Design review of a nanobody against a MerR family transcriptional regulator

The target is a MerR family HTH transcriptional regulator from Entomoplasmatales, possibly one domain of it.

Target sequence: MKKLYLKDISKEIDLPEYVLRFYDKKGLIPFMNRDENNYRYIYYDKVSWLKTISCLKKAGMPLKEIKKYVDLALVGEQTFEERLKIILKQEKETLKQIEVLKEQLEFIQYKKEFYNKKSK

Starting nanobody, numbered sequentially rather than by an antibody scheme: QVQLVESGGGLVQPGGSLRLSCAASGFTFSEYFMTWVRQAPGKGPEWIAVILDNGYTVRTDSTKGRFTISRDNAKNTLYLQMTSLKPEDTALYYCAKGKIFNFNITIDYRGPGTQVTVSS

This is the structural model for those sequences.
């Protein structure tokens, strides 16, 4: 199976090498290997794992929760319900952020209308 | 052709120890995650532990501290060291070859298993 070193992984999933090292340091890549020269690599079939971690991070999931999700995924399908609970919690947090932004937008729109009325 | 053959099971008294072995052939053992699963009569399969290609392990809480998964890539062999055995550990124990599919460890082949019976 093809080995991908950090440079190869970075190109494959479009993430900088330093981000990949950070993810590894935080335990998000439990299958990271080291060769005889201590260089990091993974086997190619593990690339999809890193793409998923990147998506969770972009969704705003805290690193602690991503690590919990990763540990559950290593068990397999038996943890689907637990992993769903983590995703539902993230959905709830994201909806709260949307509501905060809506309130901020309402205030901005009020100020815009106030100044438009005063412009004459 | 993928083959997994478990051995080391048997009858043991409560509090005893057993070491299960799983001889693997037909694939590059060092590149794959390996898993121990057990099935007691009248129950569904219960995941016990997984060991990644780099030696990282994850274990179930129910056997935490009593069972240790390990591998010897030079001998293409997976091990399960069991200590402090209890009657509820009575089950058919089998090893399985894992792979990552859809951010999940999927079993793509398993052995016939070895019986462990714990009774006085």
């Amino acid at each position: 199976m093809k080995k991908l070193y950090l440079k190869d992984i970075s190109k494959e999933i479009d993430l900088p090498e330093y981000v990949l090292r950070f993810y590894d340091k935080k335990g998000l890549i439990p299958f990271m290997n080291r060769d005889e020269n201590n260089y990091r690599y993974i086997y190619y079939d593990k690339v999809s794992w890193l793409k998923t971690i990147s998506c969770l991070k972009k969704a705003g999931m805290p690193l602690k929760e991503i690590k919990k999700y990763v540990d559950l995924a290593l068990v397999g399908e038996q943890t689907f319900e637990e992993r769903l609970k983590i995703i539902l919690k993230q959905e709830k947090e994201t909806l709260k952020q949307i509501e905060v932004l809506k309130e901020q937008l309402e205030f901005i729109q009020y100020k815009k209308e106030f100044y438009n009325k005063k412009s004459k | 052709q993928v083959q997994l053959v478990e051995s080391g099971g048997g009858l043991v008294q409560p509090g005893g120890s057993l070491r299960l072995s799983c001889a693997a052939s037909g694939f590059t053992f060092s590149e794959y995650f390996m898993t121990w699963v057990r099935q007691a009569p009248g129950k569904g399969p219960e995941w016990i532990a997984v060991i990644l290609d780099n030696g990282y392990t994850v274990r179930t809480d129910s056997t935490k501290g009593r069972f240790t998964i390990s591998r010897d890539n030079a001998k293409n062999t997976l091990y399960l060291q069991m200590t402090s055995l209890k009657p509820e550990d009575t089950a058919l124990y089998y090893c399985a070859k894992g792979k990552i599919f859809n951010f999940n460890i999927t079993i793509d082949y398993r052995g016939p298993g070895t019986q462990v019976t714990v009774s006085s």

Every structure and outcome described here is a computed prediction, and none is a laboratory measurement.

Step 1 substitutes Val50→Tyr in the nanobody's CDR2 and comes out far behind the starting design in the prediction. Val50 rests against target Leu74, one aliphatic side chain on another, whereas the tyrosine variant cannot be placed on the target with confidence. A large aromatic ring probably crowds a space that suits valine. The starting design remains the incumbent, the best design so far, on which the next step is built.

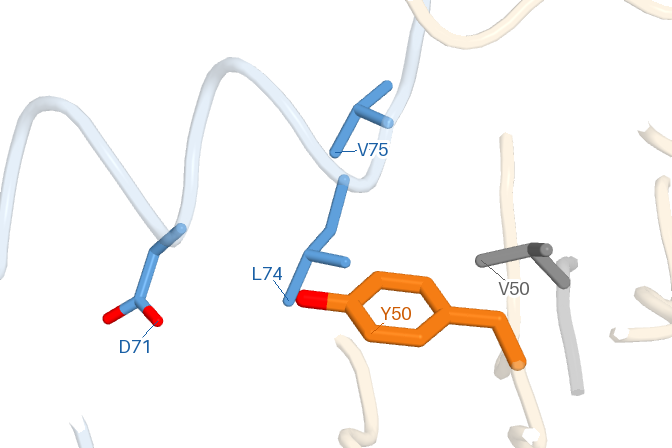
Val50→Tyr beside target Asp71, Leu74 and Val75, with the old side chain in gray, the new one in orange and target residues in blue. The close-ups each come from a single predicted structure, whose polar contacts are dashed; the text goes by what most predictions agree on, which may be fewer bonds.

Step 2 combines Glu31→Asp in CDR1, Leu52→Lys in CDR2 and Ile105→Phe in CDR3. The prediction puts it far behind, with no dependable pose. In the incumbent, Glu31 hydrogen-bonds to the backbone of target Met1 and lies against that residue and target Tyr43. Leu52 covers target Pro30, Phe31 and Leu74, and Ile105 meets the same leucine. Putting a charged lysine on this hydrophobic patch is a plausible cost, but it cannot be separated from the shorter reach of aspartate or the bulk of phenylalanine.

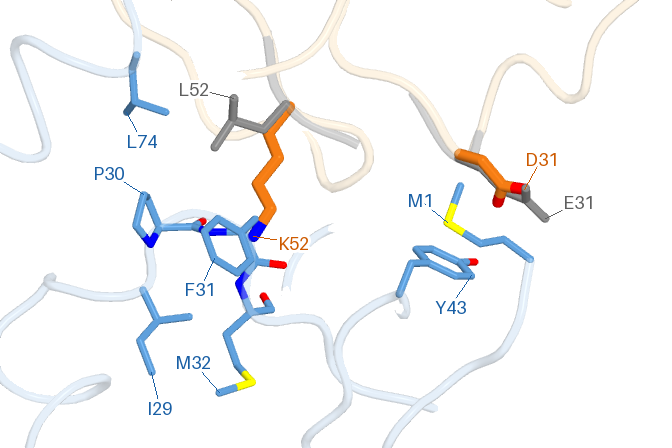
Leu52→Lys and Glu31→Asp laid onto the earlier pose, near target Met1, Pro30, Phe31, Tyr43 and Leu74.

Step 3 pairs Glu31→Asp with Asp53→Thr in CDR2, and also lands far behind. Asp53 hydrogen-bonds to target Asn33 in the incumbent, while the variant has no reliable placement. Threonine may be unable to reproduce that bond, and the shorter acid at position 31 may fall short of target Met1. Either or both could account for the result.

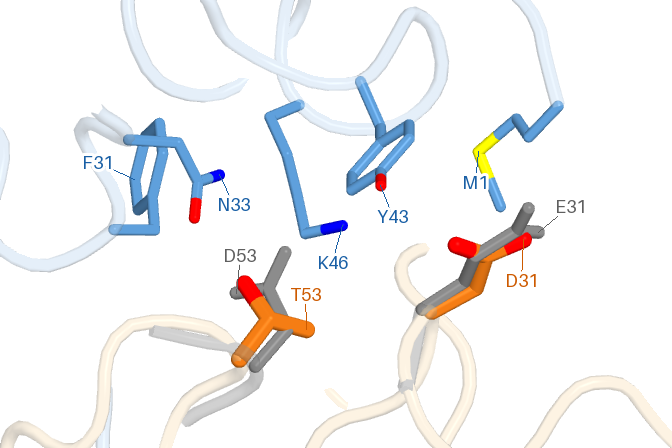
Glu31→Asp and Asp53→Thr laid onto the earlier pose, with target Met1, Asn33 and Tyr43.

In step 4, Leu52→Ala joins Lys99→Asp and Asn102→Asp in CDR3, and the design comes out far behind in the prediction. Its pose is uncertain. Alanine removes most of the side chain that covers target Pro30, Phe31 and Leu74. Neither Lys99 nor Asn102 touches the target consistently, but the new aspartates make CDR3 more negative and could alter its shape, so the lost leucine is only one candidate explanation.

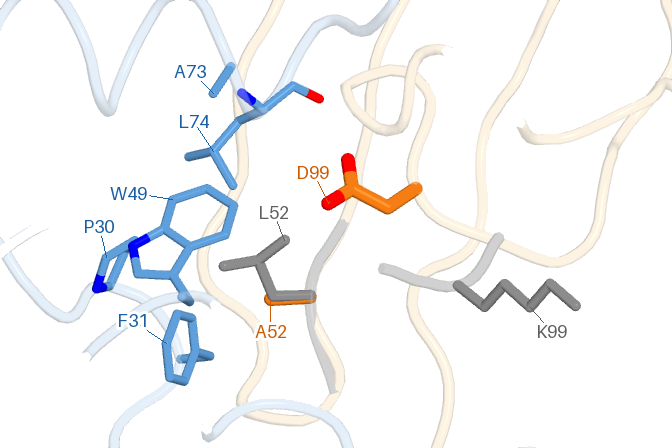
Leu52→Ala and Lys99→Asp laid onto the earlier pose, with target Pro30, Phe31, Trp49 and Leu74.

Step 5 makes Val50→Trp and, in CDR3, Phe103→Gly, and falls behind the incumbent. Phe103 nestles among target Trp49, Thr52, Tyr69 and Ala73, with its backbone bonded to target Arg83. Gly103 instead forms a backbone-to-backbone hydrogen bond with target Pro30, and Trp50 only grazes target Val75 where valine met Leu74. The nanobody's Leu52 and Tyr56 also lose target Leu74, and framework Trp47 loses its backbone bond to target Gln78. Added bulk at one site and added flexibility at the other may together shift the nanobody on the surface.

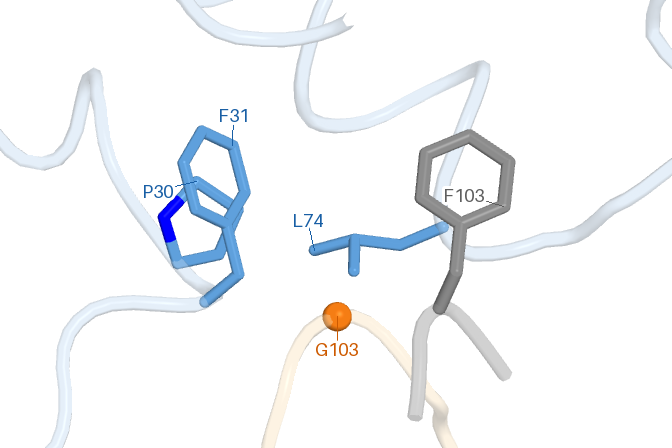
Phe103→Gly with the old binder laid onto the new pose, near target Pro30, Phe31 and Leu74.

Step 6, Val58→Ile in CDR2, comes out about level in the prediction. Isoleucine keeps valine's contact with target Leu74 and also reaches target Asp71. Elsewhere, however, the nanobody's Val50 and Tyr56 come away from that leucine, and its Tyr32 leaves target Met1. The gain and the losses appear to cancel, and the substitution is not carried forward.

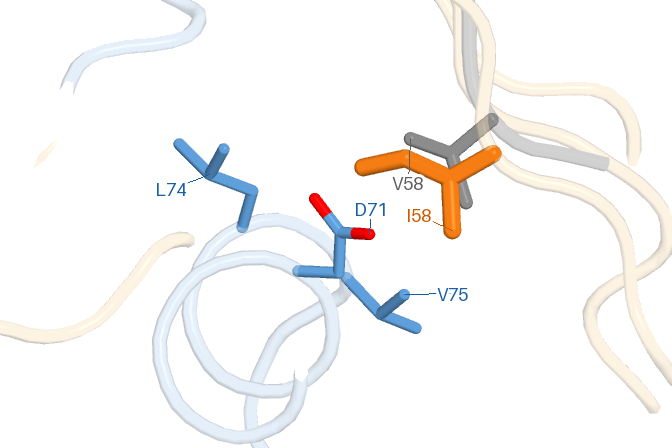
Val58→Ile next to target Asp71, Leu74 and Val75.

With Asn54→Gln in CDR2, step 7 comes out behind. Asn54 hydrogen-bonds to the target backbone at Pro30 and Met32, and the glutamine variant yields no trustworthy pose. The amide is the same but sits one methylene farther out. Backbone partners have little freedom to adjust, so side-chain length probably matters here as well as chemistry.

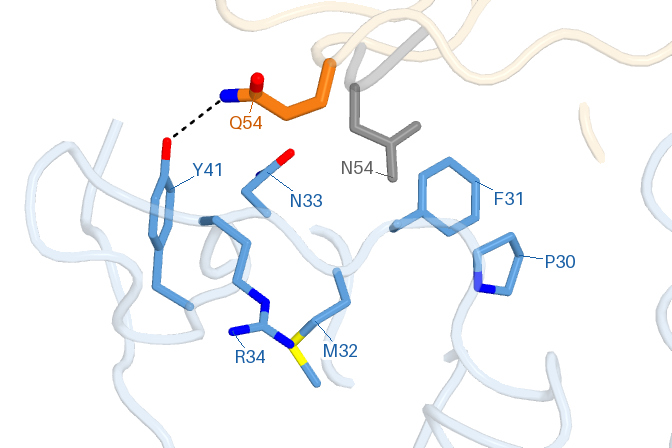
Asn54→Gln alongside target Pro30, Phe31, Met32 and Asn33.

Step 8 tries Leu52→Ile with Tyr56→Ala, both in CDR2, and the prediction places it behind the incumbent. Both original residues lie on target Pro30 and Leu74, with Leu52 also on target Phe31, and the variant's placement is unclear. Isoleucine branches closer to the backbone and alanine gives up the whole ring, so the pair probably covers this patch less well. Their separate effects are unknown.

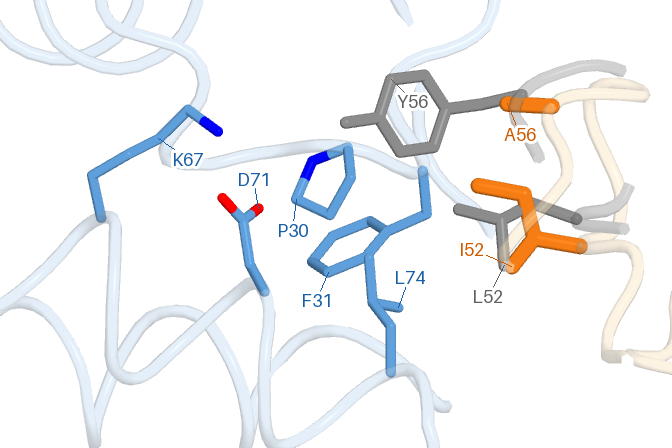
Leu52→Ile and Tyr56→Ala with target Pro30, Phe31, Asp71 and Leu74.

Step 9 makes Asp53→Leu alone and ends far behind. Leucine resembles aspartate in shape but has no side-chain atoms that can hydrogen-bond to target Asn33, and no convincing pose emerges. As a single substitution, this is more direct evidence that position 53 needs a polar group.

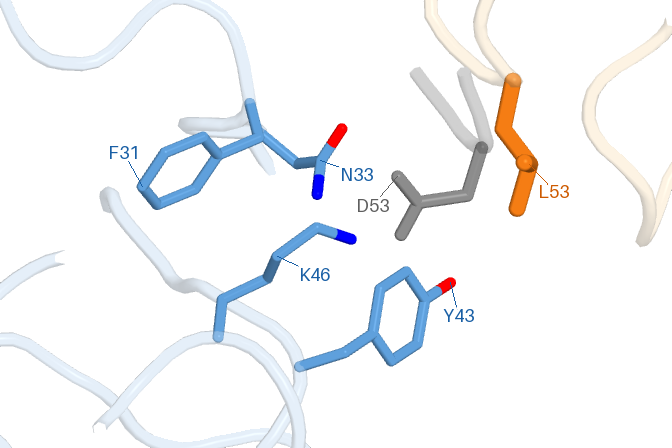
Asp53→Leu near target Phe31, Asn33, Tyr43 and Lys46.

Step 10 brings together Asp53→Ile and the CDR3 substitutions Ile100→Val and Asn104→Leu. It comes out far behind in the prediction, without a reliable pose, so the starting design is still the incumbent. There, Ile100 leans on target Lys46 and Trp49. Asn104 sits against target Gly76 and Phe80 and hydrogen-bonds to the target's Glu77 backbone and Arg83. Replacing hydrogen-bonding side chains with hydrocarbon at positions 53 and 104 is the likeliest cost, though this step isolates neither.

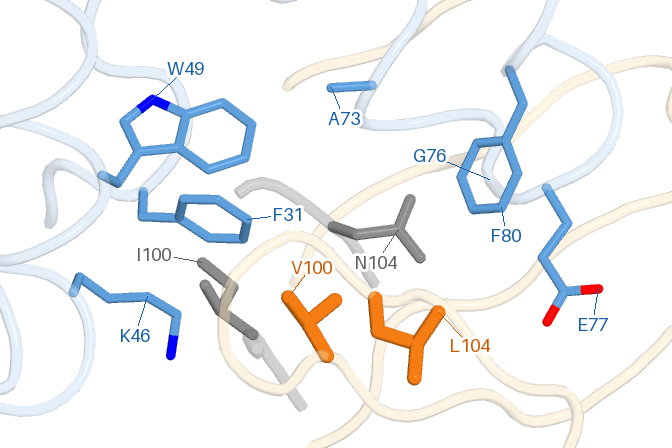
Asn104→Leu and Ile100→Val with target Lys46, Trp49, Gly76, Glu77 and Phe80.

Step 11 substitutes Phe103→Asn and comes out ahead in the prediction. The ring's contacts with target Trp49, Thr52, Tyr69 and Ala73 go, as does the backbone bond to target Arg83. Asparagine instead rests on target Ser48 and hydrogen-bonds to it, while the nanobody's Ile100 gains contact with target Asp45. An aromatic residue looks well suited to this site, yet a small amide paired with the serine hydroxyl apparently lets the loop sit better against the helix. This design becomes the incumbent.

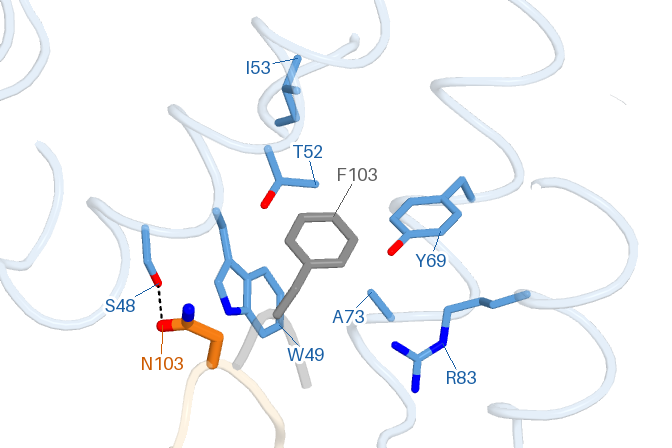
Phe103→Asn among target Ser48, Trp49, Thr52, Tyr69, Ala73 and Arg83.

Step 12 applies Asp53→Asn and Ile105→Ala, and moves ahead of the new incumbent. In that incumbent Asp53 only brushes target Asn33 and Tyr43, whereas Asn53 recovers the hydrogen bond to Asn33. A neutral amide can both donate and accept, which may make that pairing easier. Ala105 touches target Trp49 and Leu74 just as isoleucine does, suggesting that the extra bulk is unnecessary. Neither substitution can be credited alone, and both are carried forward.

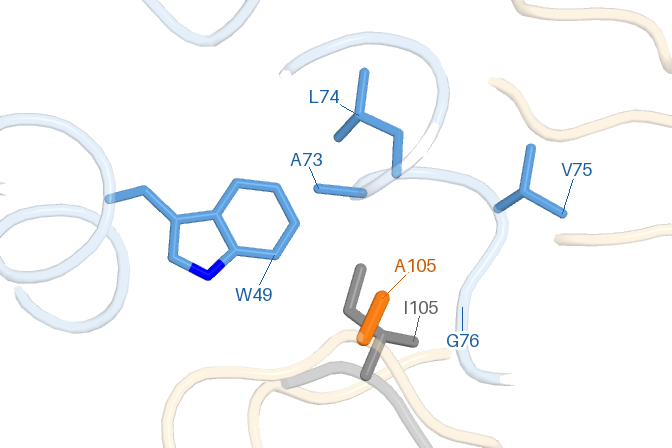
Ile105→Ala beside target Trp49, Ala73 and Leu74.

Step 13, Tyr32→Phe in CDR1 with Ile100→Val, finishes roughly even with the incumbent. Phe32 lies on target Met1 as tyrosine does, and Val100 keeps isoleucine's contacts with target Asp45, Lys46 and Trp49. The hydroxyl and the extra carbon seem to contribute little, and the incumbent is unchanged.

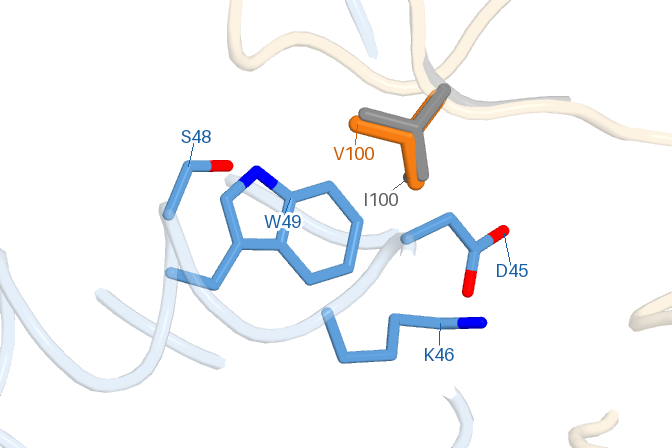
Ile100→Val with target Asp45, Lys46, Ser48 and Trp49.

Step 14 changes CDR3 with Gly98→Leu, Ile100→Val and Asn104→Thr, and the prediction puts it ahead. Thr104 keeps asparagine's hydrogen bond to target Arg83 but lies against target Gly76 and Glu77 instead of Phe80. Val100 stays on target Lys46 and Trp49 and leaves Asp45. Position 98 has no consistent target contact before or after, so any effect of leucine is presumably on the loop itself.

Elsewhere, the nanobody's Phe33 gains target Trp49 and regains Leu74, which it lost in step 12. Asn103 also settles against target Trp49, while framework Trp47 loses its backbone bond to target Gln78. A closer fit around the target's tryptophan may explain the gain, but no single substitution can claim it. All three enter the incumbent.

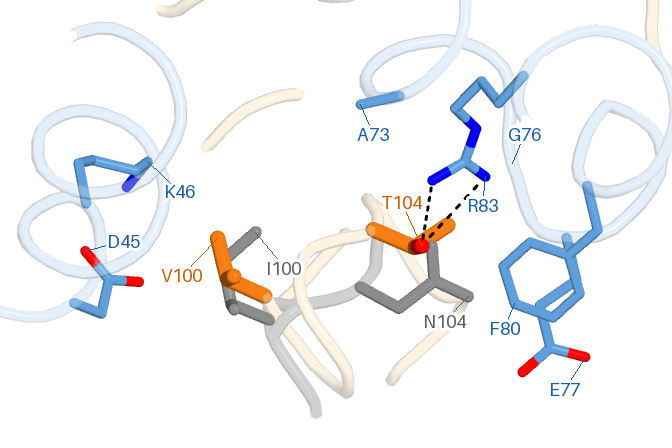
Asn104→Thr and Ile100→Val with target Asp45, Lys46, Gly76, Glu77, Phe80 and Arg83.

Step 15 makes Leu52→Trp and drops far behind in the prediction. Leucine still bridges target Pro30, Phe31 and Leu74 in the incumbent, but the tryptophan variant finds no assured placement. Being hydrophobic is apparently not enough here, and the indole is probably too large for the space.

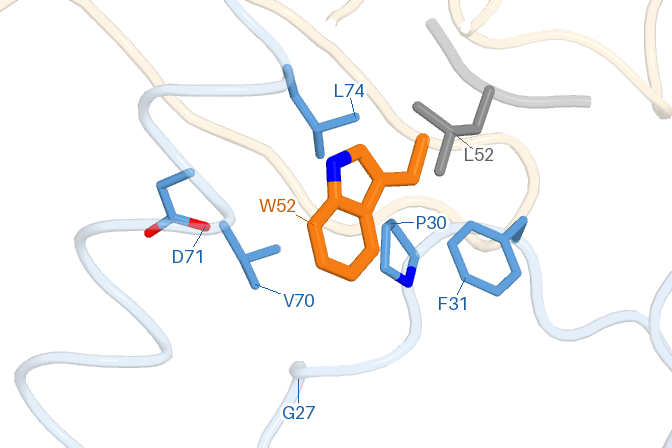
Leu52→Trp near target Pro30, Phe31, Val70, Asp71 and Leu74.

Step 16 combines Glu31→Trp, Leu52→Met and Thr104→His, and comes out far behind, again with an uncertain pose. Tryptophan removes the carboxylate at the position that bonds to the backbone of target Met1. Methionine replaces a branched side chain on the hydrophobic patch with a more flexible one, and histidine puts a ring where threonine meets target Gly76, Glu77 and Arg83. The contacts do not show which matters most.

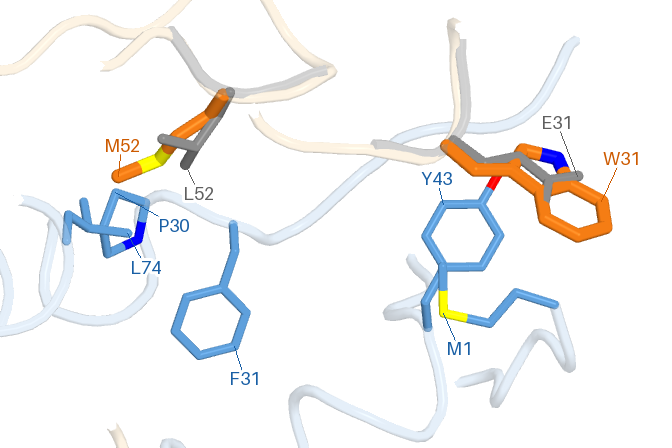
Glu31→Trp and Leu52→Met laid onto the earlier pose, with target Met1, Pro30, Phe31, Tyr43 and Leu74.

Step 17 substitutes Asn53→Thr, and the prediction leaves it far behind the incumbent. The hydrogen bond to target Asn33 disappears and the nanobody adopts a different pose, in which Thr53 only skims target Asp71. Together with the earlier substitutions here, this suggests that position 53 needs both the polarity and the reach of asparagine or aspartate.

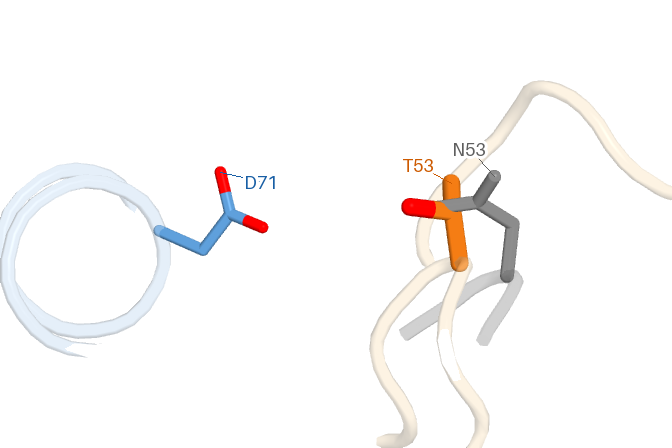
Asn53→Thr with the old binder laid onto the new pose, beside target Asp71.

The best design overall is the one from step 14, which comes out far ahead of the start and has a confidently predicted interface. It carries Asp53→Asn, Gly98→Leu, Ile100→Val, Phe103→Asn, Asn104→Thr and Ile105→Ala.

Final nanobody: QVQLVESGGGLVQPGGSLRLSCAASGFTFSEYFMTWVRQAPGKGPEWIAVILNNGYTVRTDSTKGRFTISRDNAKNTLYLQMTSLKPEDTALYYCAKLKVFNNTATIDYRGPGTQVTVSS

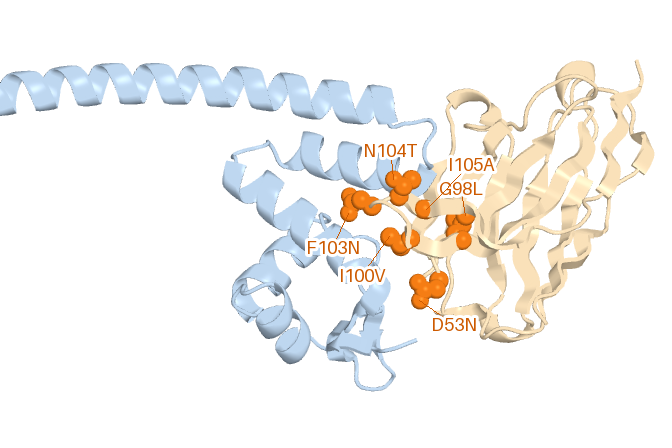
The whole final complex, with the target in pale blue, the nanobody in pale orange and the side chains that differ from the start as orange spheres.

The predictions favor a binder that covers target Pro30, Phe31 and Leu74 with closely fitted hydrophobic side chains. The nanobody's Leu52 spans that patch, and its Phe33, Val50, Tyr56, Val58 and Ala105 gather around the target leucine. Beside the patch, the favored residues are polar and of a particular length: Asn53 for target Asn33, and Asn54 for the target backbone at Pro30 and Met32. Glu31 holds target Met1 and Tyr43, although it is never tested alone.

In CDR3 the predictions favor compact side chains at the interface. Val100 lies on target Lys46 and Trp49, where isoleucine seems to serve about equally. In the final model Asn103 hydrogen-bonds to target Ser48 and Thr52, Thr104 to target Arg83, and the Ala105 backbone to that of target Ala73. Of the retained substitutions, only Phe103→Asn is shown to help by itself.

The predictions argue against large aromatics at nanobody positions 50 and 52, a hydrophobic residue or threonine at 53, and a longer amide at 54. Every variant that replaces Leu52 comes out behind, mostly alongside other substitutions, so keeping that leucine is the safest choice for predicted binding.